# Redesigning a nanobody against a CdiI immunity protein

The target is a CdiI immunity protein domain-containing protein from Thermosporothrix.

Target sequence: MDIVLDTVCTFDKVVNQFLAEYCEIGEDLRITDDELFHEFRQYWLQVTHDDHYPALLGQFRVYLTEHGYRSSSGKHPEWYGLTLRKR

Starting nanobody, numbered sequentially along the chain: QVQLQESGGGLVQAGGSLRLSCAASGSIGDNDIAGWYRQAPGKQREFVAISRGESRFYAGSVKGRFTISRDNAKNTVYLQMNSLEPEDTAVYYCNVLDAFDEYWGQGTQVTVSA

The predicted pose of the binder on its target:
């Protein structure tokens, strides 16, 4: 069991933990935006107990873009460079 | 806390090579994401390369010219930059993301002259 933070978690810290624990990186990896956000939102709820955080999806997408992950355009965007670890 | 210090920047002519190093004050684990970003004057910081374990991911503009590597025994991340172009001129930042925090170095200047 990893160290559990019992203070207010920032958005960045929660995303960092999600990437480290739930995601893989690689040149050939991709995942749909819908699937990735579904898992991140579940993790967010589990960690923060906050189901009313405003613009969570938008902030998540900005964070990924700033860290080099690129998404396709269209109705069903995909992220390149990462996917979810198999459980 | 992990502290990161970049080195190896400098002035080089187009077509030349440089190797950047990023020394970490603590352990860089196989599951930690280590990488390089760069920022040119008046532009947003942009992604260059990241690695985790044996996995690597590069920006399209540097793929084939730059190689990220790491030596976990020395707690050091490297960026080998070949075939440098004036457009590669920027401050290069090392970044490490572990399960708890994200760490940034202070940057090293790379200048590529025509």
């Amino acid at each position: 069991m990893d160290i559990v933070l019992d203070t207010v978690c920032t958005f960045d810290k929660v995303v960092n933990q999600f990437l480290a624990e739930y995601c893989e990186i690689g040149e050939d990896l991709r995942i749909t935006d819908d699937e990735l956000f579904h898992e991140f939102r579940q993790y967010w709820l589990q960690v923060t107990h906050d189901d009313h955080y405003p613009a969570l999806l938008g902030q998540f997408r900005v964070y990924l873009t700033e860290h080099g992950y690129r998404s396709s355009s269209g109705k069903h965007p995909e992220w390149y460079g990462l996917t979810l670890r198999k459980r | 806390q992990v502290q990161l210090q970049e080195s190896g920047g400098g002035l080089v002519q187009a077509g030349g090579s440089l190797r950047l190093s990023c020394a970490a004050s603590g352990s860089i684990g196989d599951n930690d994401i280590a990488g390089w970003y760069r920022q040119a004057p008046g532009k947003q910081r942009e992604f260059v390369a990241i690695s985790r374990g044996e996995s690597r991911f590069y920006a399209g503009s540097v793929k084939g010219r730059f190689t990220i590597s790491r030596d976990n025994a020395k707690n050091t991340v490297y960026l080998q930059m070949n075939s440098l172009e004036p457009e590669d001129t920027a401050v290069y930042y090392c970044n490490v993301l572990d399960a708890f925090d994200e760490y940034w170095g202070q940057g090293t200047q790379v200048t590529v002259s025509a």

All structures and binding outcomes here are computed predictions, and none comes from an experiment.

## Round 1: F57Q/L97F

What happens if the binder gives up a ring in CDR2 and gains one in CDR3? With F57Q/L97F, predicted affinity decreases sharply. In the starting design, Phe57 rests against the target's Glu27, Tyr69 and Gly81, and Leu97 against its Asn16. The variant cannot be placed reliably, and either swap could be responsible, so the starting design remains the parent sequence.

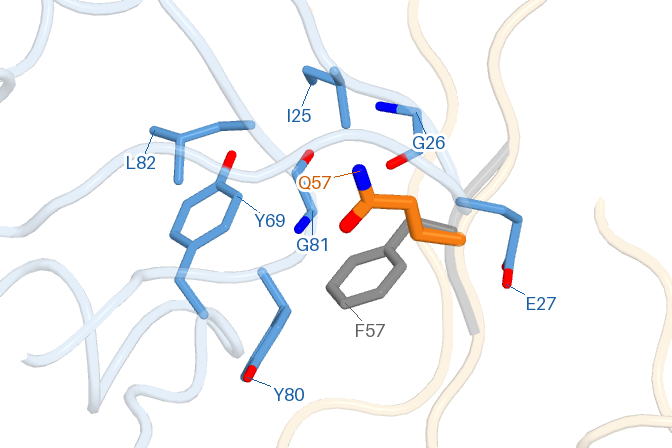
F57Q overlaid on the earlier pose, with the old side chain gray, the new one orange and target residues, including Glu27, Tyr69 and Gly81, blue. In every panel, a dashed line is a polar contact in that particular model; the text counts only contacts that most of the models share.

## Round 2: R52F

Can phenylalanine replace a CDR2 arginine that sits near the target's positively charged Arg85? R52F makes the modelled interaction much weaker and is dropped. Arg52 hydrogen-bonds to the target backbone at Leu19 and Cys23 and lies against Ile25. No dependable pose emerges with phenylalanine, whose ring cannot donate those bonds, suggesting that they outweigh any charge repulsion.

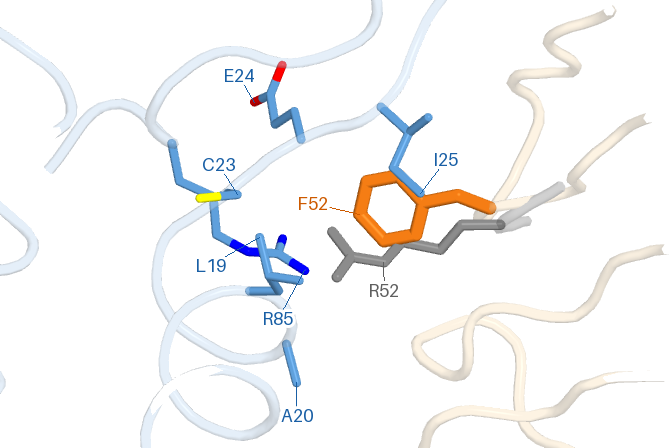
R52F overlaid on the earlier pose, beside target Leu19, Cys23, Ile25 and Arg85.

## Round 3: S55Y

How does tyrosine fare at position 55 in CDR2? S55Y is expected to reduce affinity greatly, so the parent sequence stands. Ser55 touches target Ile25 and hydrogen-bonds to its backbone. The variant's placement is uncertain, perhaps because tyrosine holds its hydroxyl too far out to make the same bond.

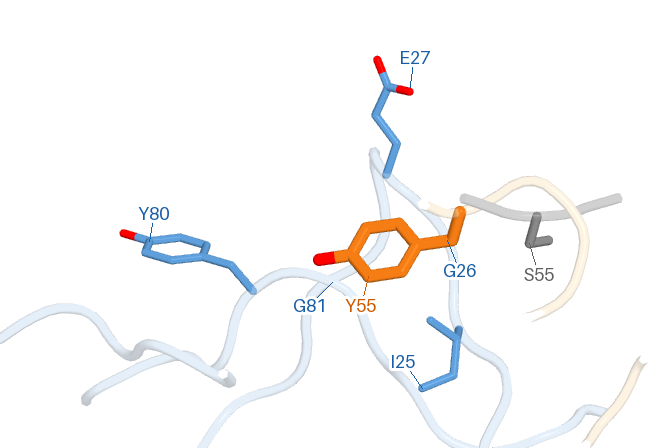
S55Y near target Ile25, Gly26 and Glu27.

## Round 4: N31D/L97D

What about adding negative charge to both CDR1 and CDR3? N31D/L97D is computed to be highly unfavorable and is discarded. Asn31 only grazes target Arg85, while Leu97 leans on target Asn16. Partly burying a charge at position 97 could be costly, but with two swaps and no trustworthy pose, the cause stays open.

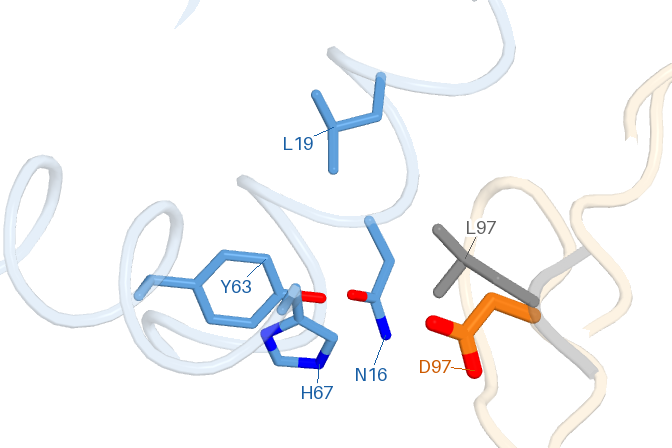
L97D overlaid on the earlier pose, near target Asn16, Leu19, Tyr63 and His67.

## Round 5: D101V

Would a hydrophobic residue suit position 101 in CDR3? Predicted affinity falls steeply with D101V, and the aspartate stays. Asp101 forms a salt bridge with target Lys13. Valine has no charge to offer that lysine, which probably explains why the complex no longer has a well-defined arrangement.

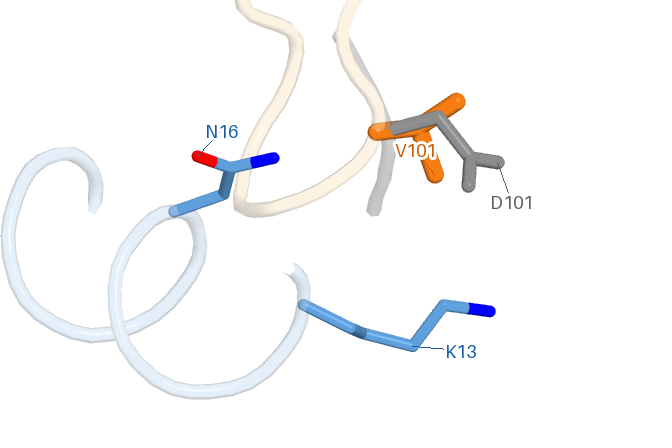
D101V overlaid on the earlier pose, beside target Lys13 and Asn16.

## Round 6: S55M

Does a flexible side chain work at binder position 55? The modelled interaction gets far weaker with S55M, which is set aside. Methionine cannot reproduce serine's hydrogen bond to the backbone of target Ile25, and no clear binding mode appears. As with tyrosine, both added bulk and the missing bond may matter.

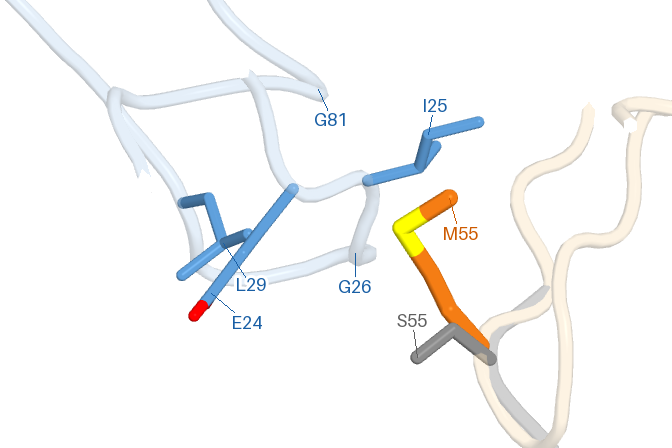
S55M overlaid on the earlier pose, near target Glu24, Ile25 and Gly26.

## Round 7: F57I

Can another hydrophobic residue stand in for the binder's Phe57? F57I is expected to reduce affinity substantially and is not kept. The ring spans target Glu27, Tyr69 and Gly81, whereas the isoleucine variant finds no convincing position. Together with round 1, this suggests that the patch prefers a broad, flat side chain.

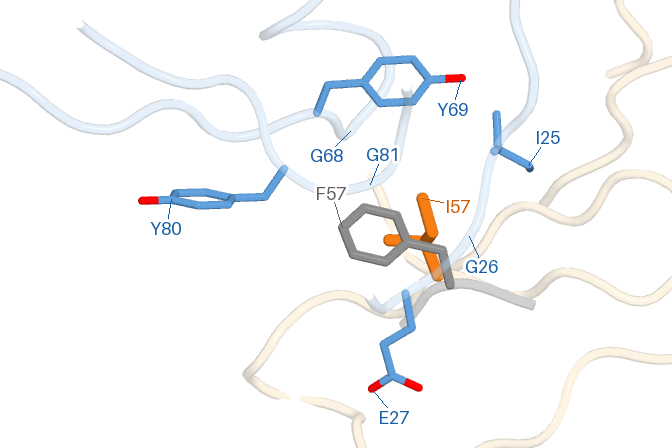
F57I among target Glu27, Tyr69, Tyr80 and Gly81.

## Round 8: A99G

What does removing a single methyl group from CDR3 do? A99G greatly increases predicted affinity and gives a new parent sequence. Ala99 only brushes target Gln17 and Ala20, but Gly99 hydrogen-bonds through its backbone to target Asn16, as the backbone of binder Asp101 now does too. Glycine's small size and conformational freedom plausibly let the loop settle against this helix.

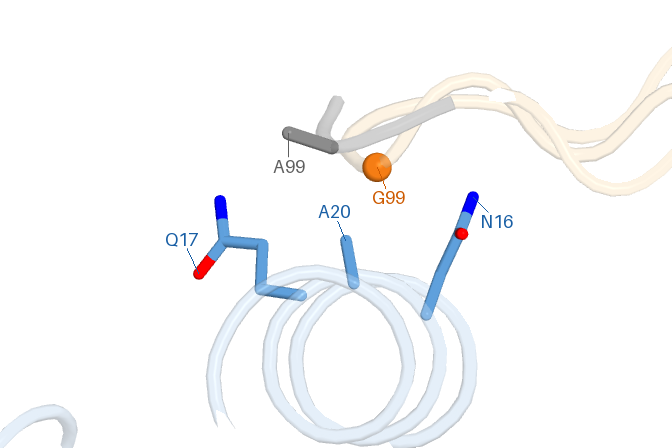
A99G beside target Asn16, Gln17 and Ala20.

## Round 9: D98N

And if the neighboring CDR3 aspartate loses its charge? D98N is computed to be unfavorable, so Asp98 stays. Its light touch on target Asn16 gives way to no consistent contact. Binder Phe100 gains contact with target Lys13 and a backbone hydrogen bond to Asn16, but binder Gly99 and Asp101 lose their bonds to Asn16. Asp98 may therefore help to shape the loop.

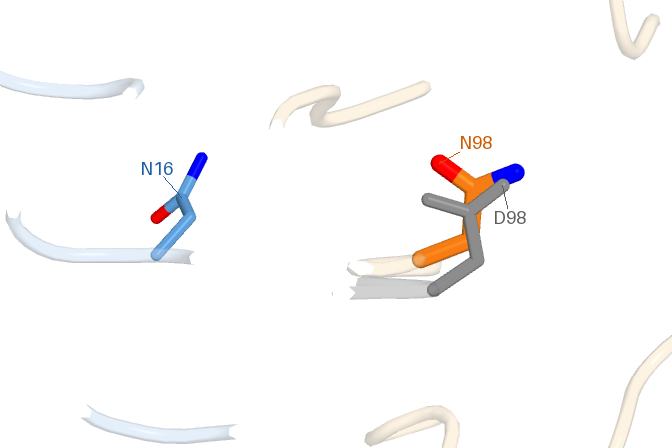
D98N near target Asn16.

## Round 10: L97Y/G99N

Is there room in CDR3 for two larger, more polar residues? L97Y/G99N weakens the modelled interaction severely and is rejected. Both parent residues meet target Asn16, Leu97 by packing and Gly99 through its backbone, while the variant has no reliable pose. A cost for losing glycine would fit round 8, though the tyrosine could also contribute.

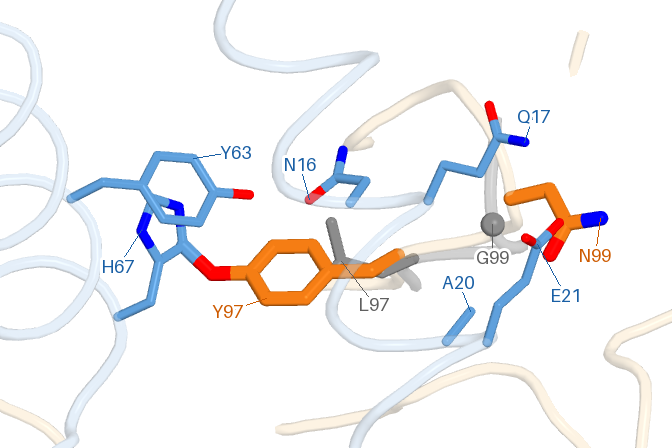
L97Y/G99N near target Asn16, Gln17, Tyr63 and His67.

## Round 11: G99E/E102D

What if CDR3 gains one acidic side chain and has another shortened? Predicted affinity decreases greatly with G99E/E102D, leaving the parent sequence unchanged. The hydrogen bonds from Gly99 to target Asn16 and from Glu102 to target His67 could both be disturbed, but the variant's structure is too uncertain to tell.

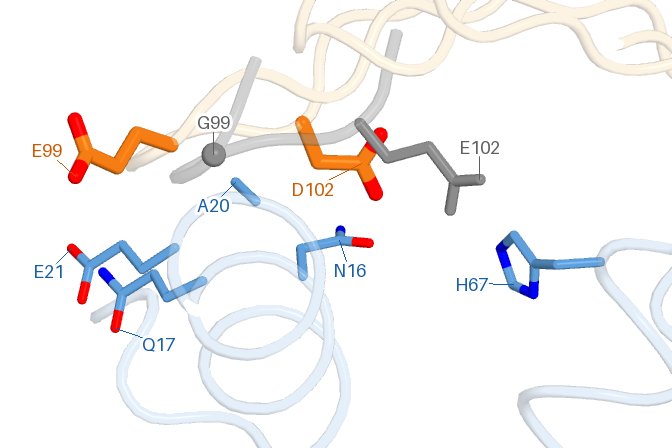
G99E/E102D near target Asn16, Gln17 and His67.

## Round 12: Y58F

Does the hydroxyl of Tyr58 in CDR2 matter? Removing it with Y58F is expected to enhance affinity, and the swap joins the parent sequence. Either residue hydrogen-bonds to target Glu27 through its own backbone, which needs no hydroxyl. That unchanged contact does not explain the gain.

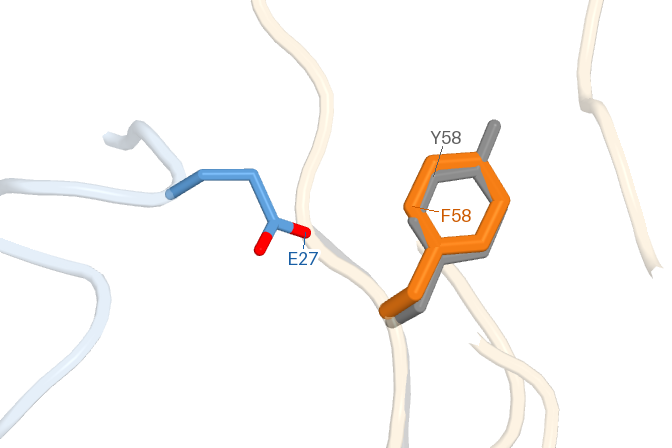
Y58F beside target Glu27.

## Round 13: R56K/L97I

What comes of two conservative swaps, in CDR2 and CDR3? The modelled interaction gets stronger with R56K/L97I, and both are carried forward. Lys56 keeps arginine's backbone-to-backbone hydrogen bond with target Glu27, and Ile97 meets target Asn16 as leucine does. Binder Phe100 gains a backbone bond to Asn16, hinting at a better-seated loop, but neither swap can be credited alone.

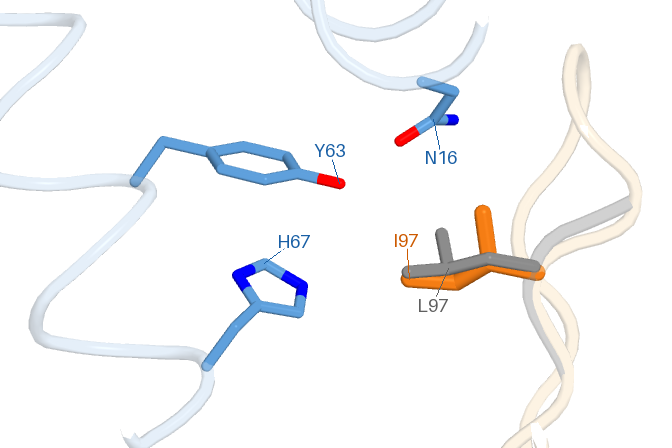
L97I near target Asn16, Tyr63 and His67.

## Round 14: I33L/F58H

How does the binder respond to leucine in CDR1 and histidine in CDR2? I33L/F58H leaves predicted affinity about the same and is not adopted. His58 adds a hydrogen bond to target Glu27, but binder Phe57 and Lys63 stop packing against that residue. Leu33 keeps isoleucine's contact with target Ile25 and loses the one with Leu19. These gains and losses may cancel.

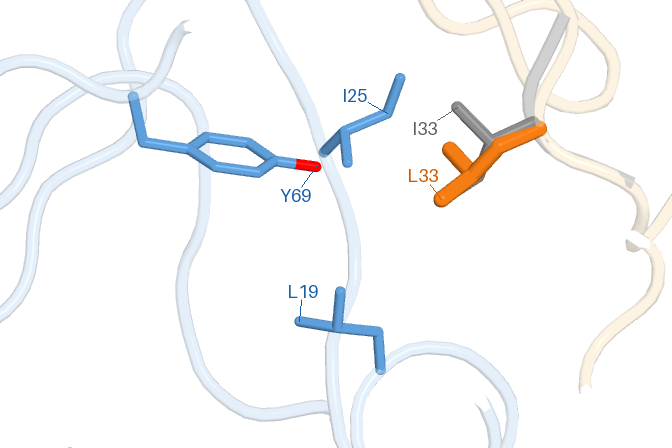
I33L near target Leu19, Ile25 and Tyr69.

## Round 15: S55N

Could asparagine do the job of the binder's Ser55? S55N is computed to be roughly neutral, and the parent sequence keeps serine. Asn55 no longer packs against target Ile25 but still hydrogen-bonds to its backbone, which suggests that the bond is the more important contact.

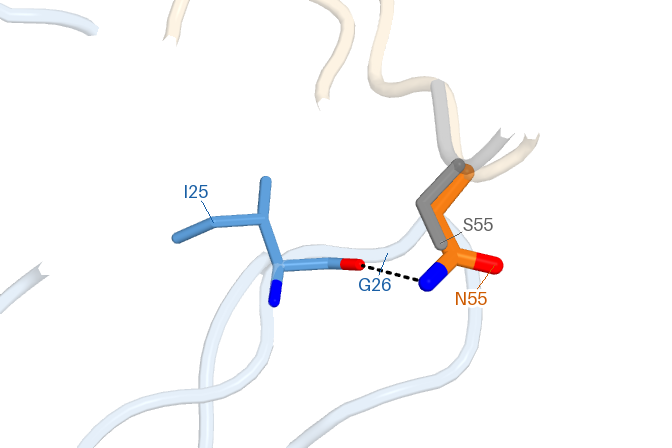
S55N beside target Ile25 and Gly26.

## Round 16: S55D

What about aspartate at the same position? S55D is expected to reduce affinity drastically and is dropped. The variant has no credible pose. Although shaped like asparagine, aspartate cannot donate a side-chain hydrogen bond to the backbone of target Ile25, and nearby target Glu24 may repel it. All the swaps here point to a need for a small, neutral donor.

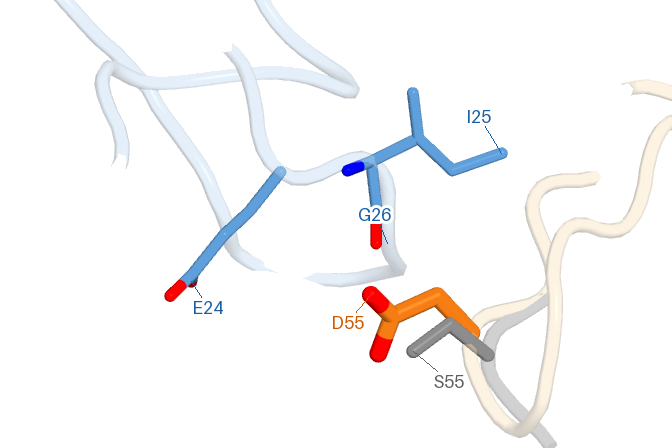
S55D overlaid on the earlier pose, near target Glu24, Ile25 and Gly26.

## Round 17: G99L

Would leucine suit position 99 in CDR3? With G99L, the modelled interaction becomes much weaker, so glycine stays. In the current parent sequence, Gly99 makes a backbone-to-backbone hydrogen bond with target Gln17, which Leu99 merely rests against. Binder Phe100 also loses its bond to target Asn16, and binder Asn31 its bonds to target Ala20 and Arg85. The added bulk seems to unseat both CDR3 and CDR1.

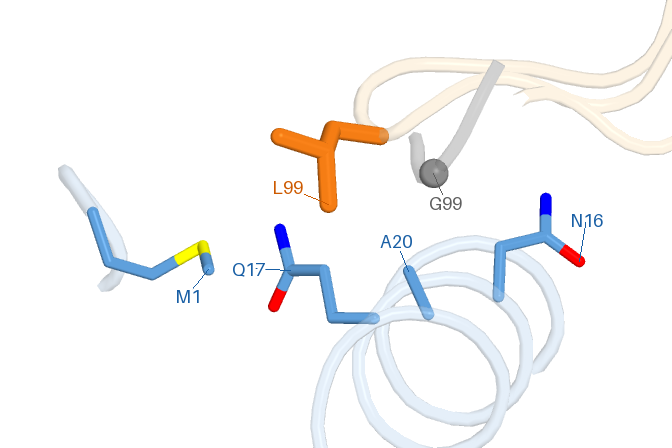
G99L near target Asn16, Gln17 and Ala20.

## Round 18: E102R

What follows from reversing the charge at position 102 in CDR3? E102R is computed to be strongly unfavorable and is not retained. Glu102 lies against target His67 and hydrogen-bonds to it, whereas the variant cannot be positioned with any certainty. The histidine may need an acceptor here, and arginine's longer side chain offers only donors.

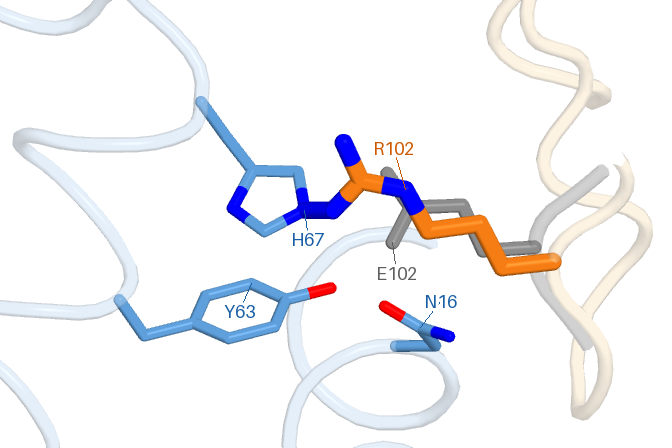
E102R near target Asn16, Tyr63 and His67.

## The final design and what the target wants

The best design is the parent sequence from round 13, carrying R56K/Y58F/L97I/A99G. Its modelled pose is well defined, and its predicted affinity is far higher than that of the starting nanobody.

Final sequence: QVQLQESGGGLVQAGGSLRLSCAASGSIGDNDIAGWYRQAPGKQREFVAISRGESKFFAGSVKGRFTISRDNAKNTVYLQMNSLEPEDTAVYYCNVIDGFDEYWGQGTQVTVSA

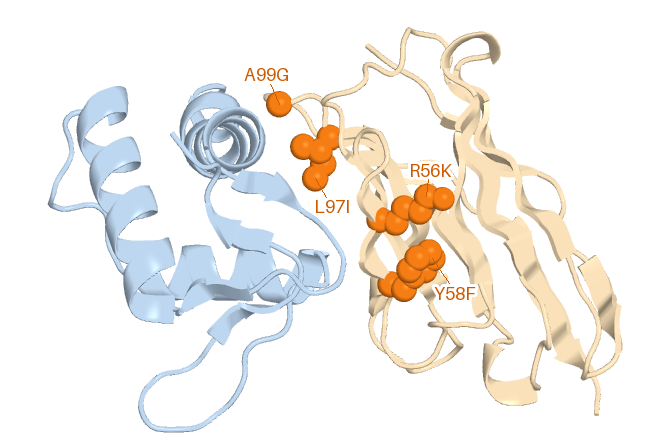
The final complex, with the target pale blue, the binder pale orange and the side chains that differ from the start as orange spheres.

Around the target's Ile25 and Glu27, the predictions favor a binder that combines hydrogen bonds with close packing. They favor arginine at 52 to reach the target backbone, a small neutral donor such as serine or asparagine at 55, and a phenylalanine ring at 57 against target Tyr69 and Gly81. Binder Ile33 and Ile50 add packing on Ile25, and binder Lys63 forms a salt bridge with Glu27. Lys56 and Phe58 of the binder engage Glu27 through their backbones.

Along the target helix bearing Asn16, the predictions favor a close-fitting CDR3, above all with glycine at 99. The favored loop has isoleucine or leucine at 97, keeps Asp98, and presents Phe100 and a negatively charged Asp101 to target Lys13. Target His67 is held by binder Glu102 and the framework residues Tyr37 and Phe47, although those framework positions are never varied.

The predictions disfavor bulk at binder positions 55 and 99, negative charge at 55, and loss of the ring at 57. They also argue against trading Arg52 or Asp101 for a hydrophobic residue, or reversing the charge of Glu102.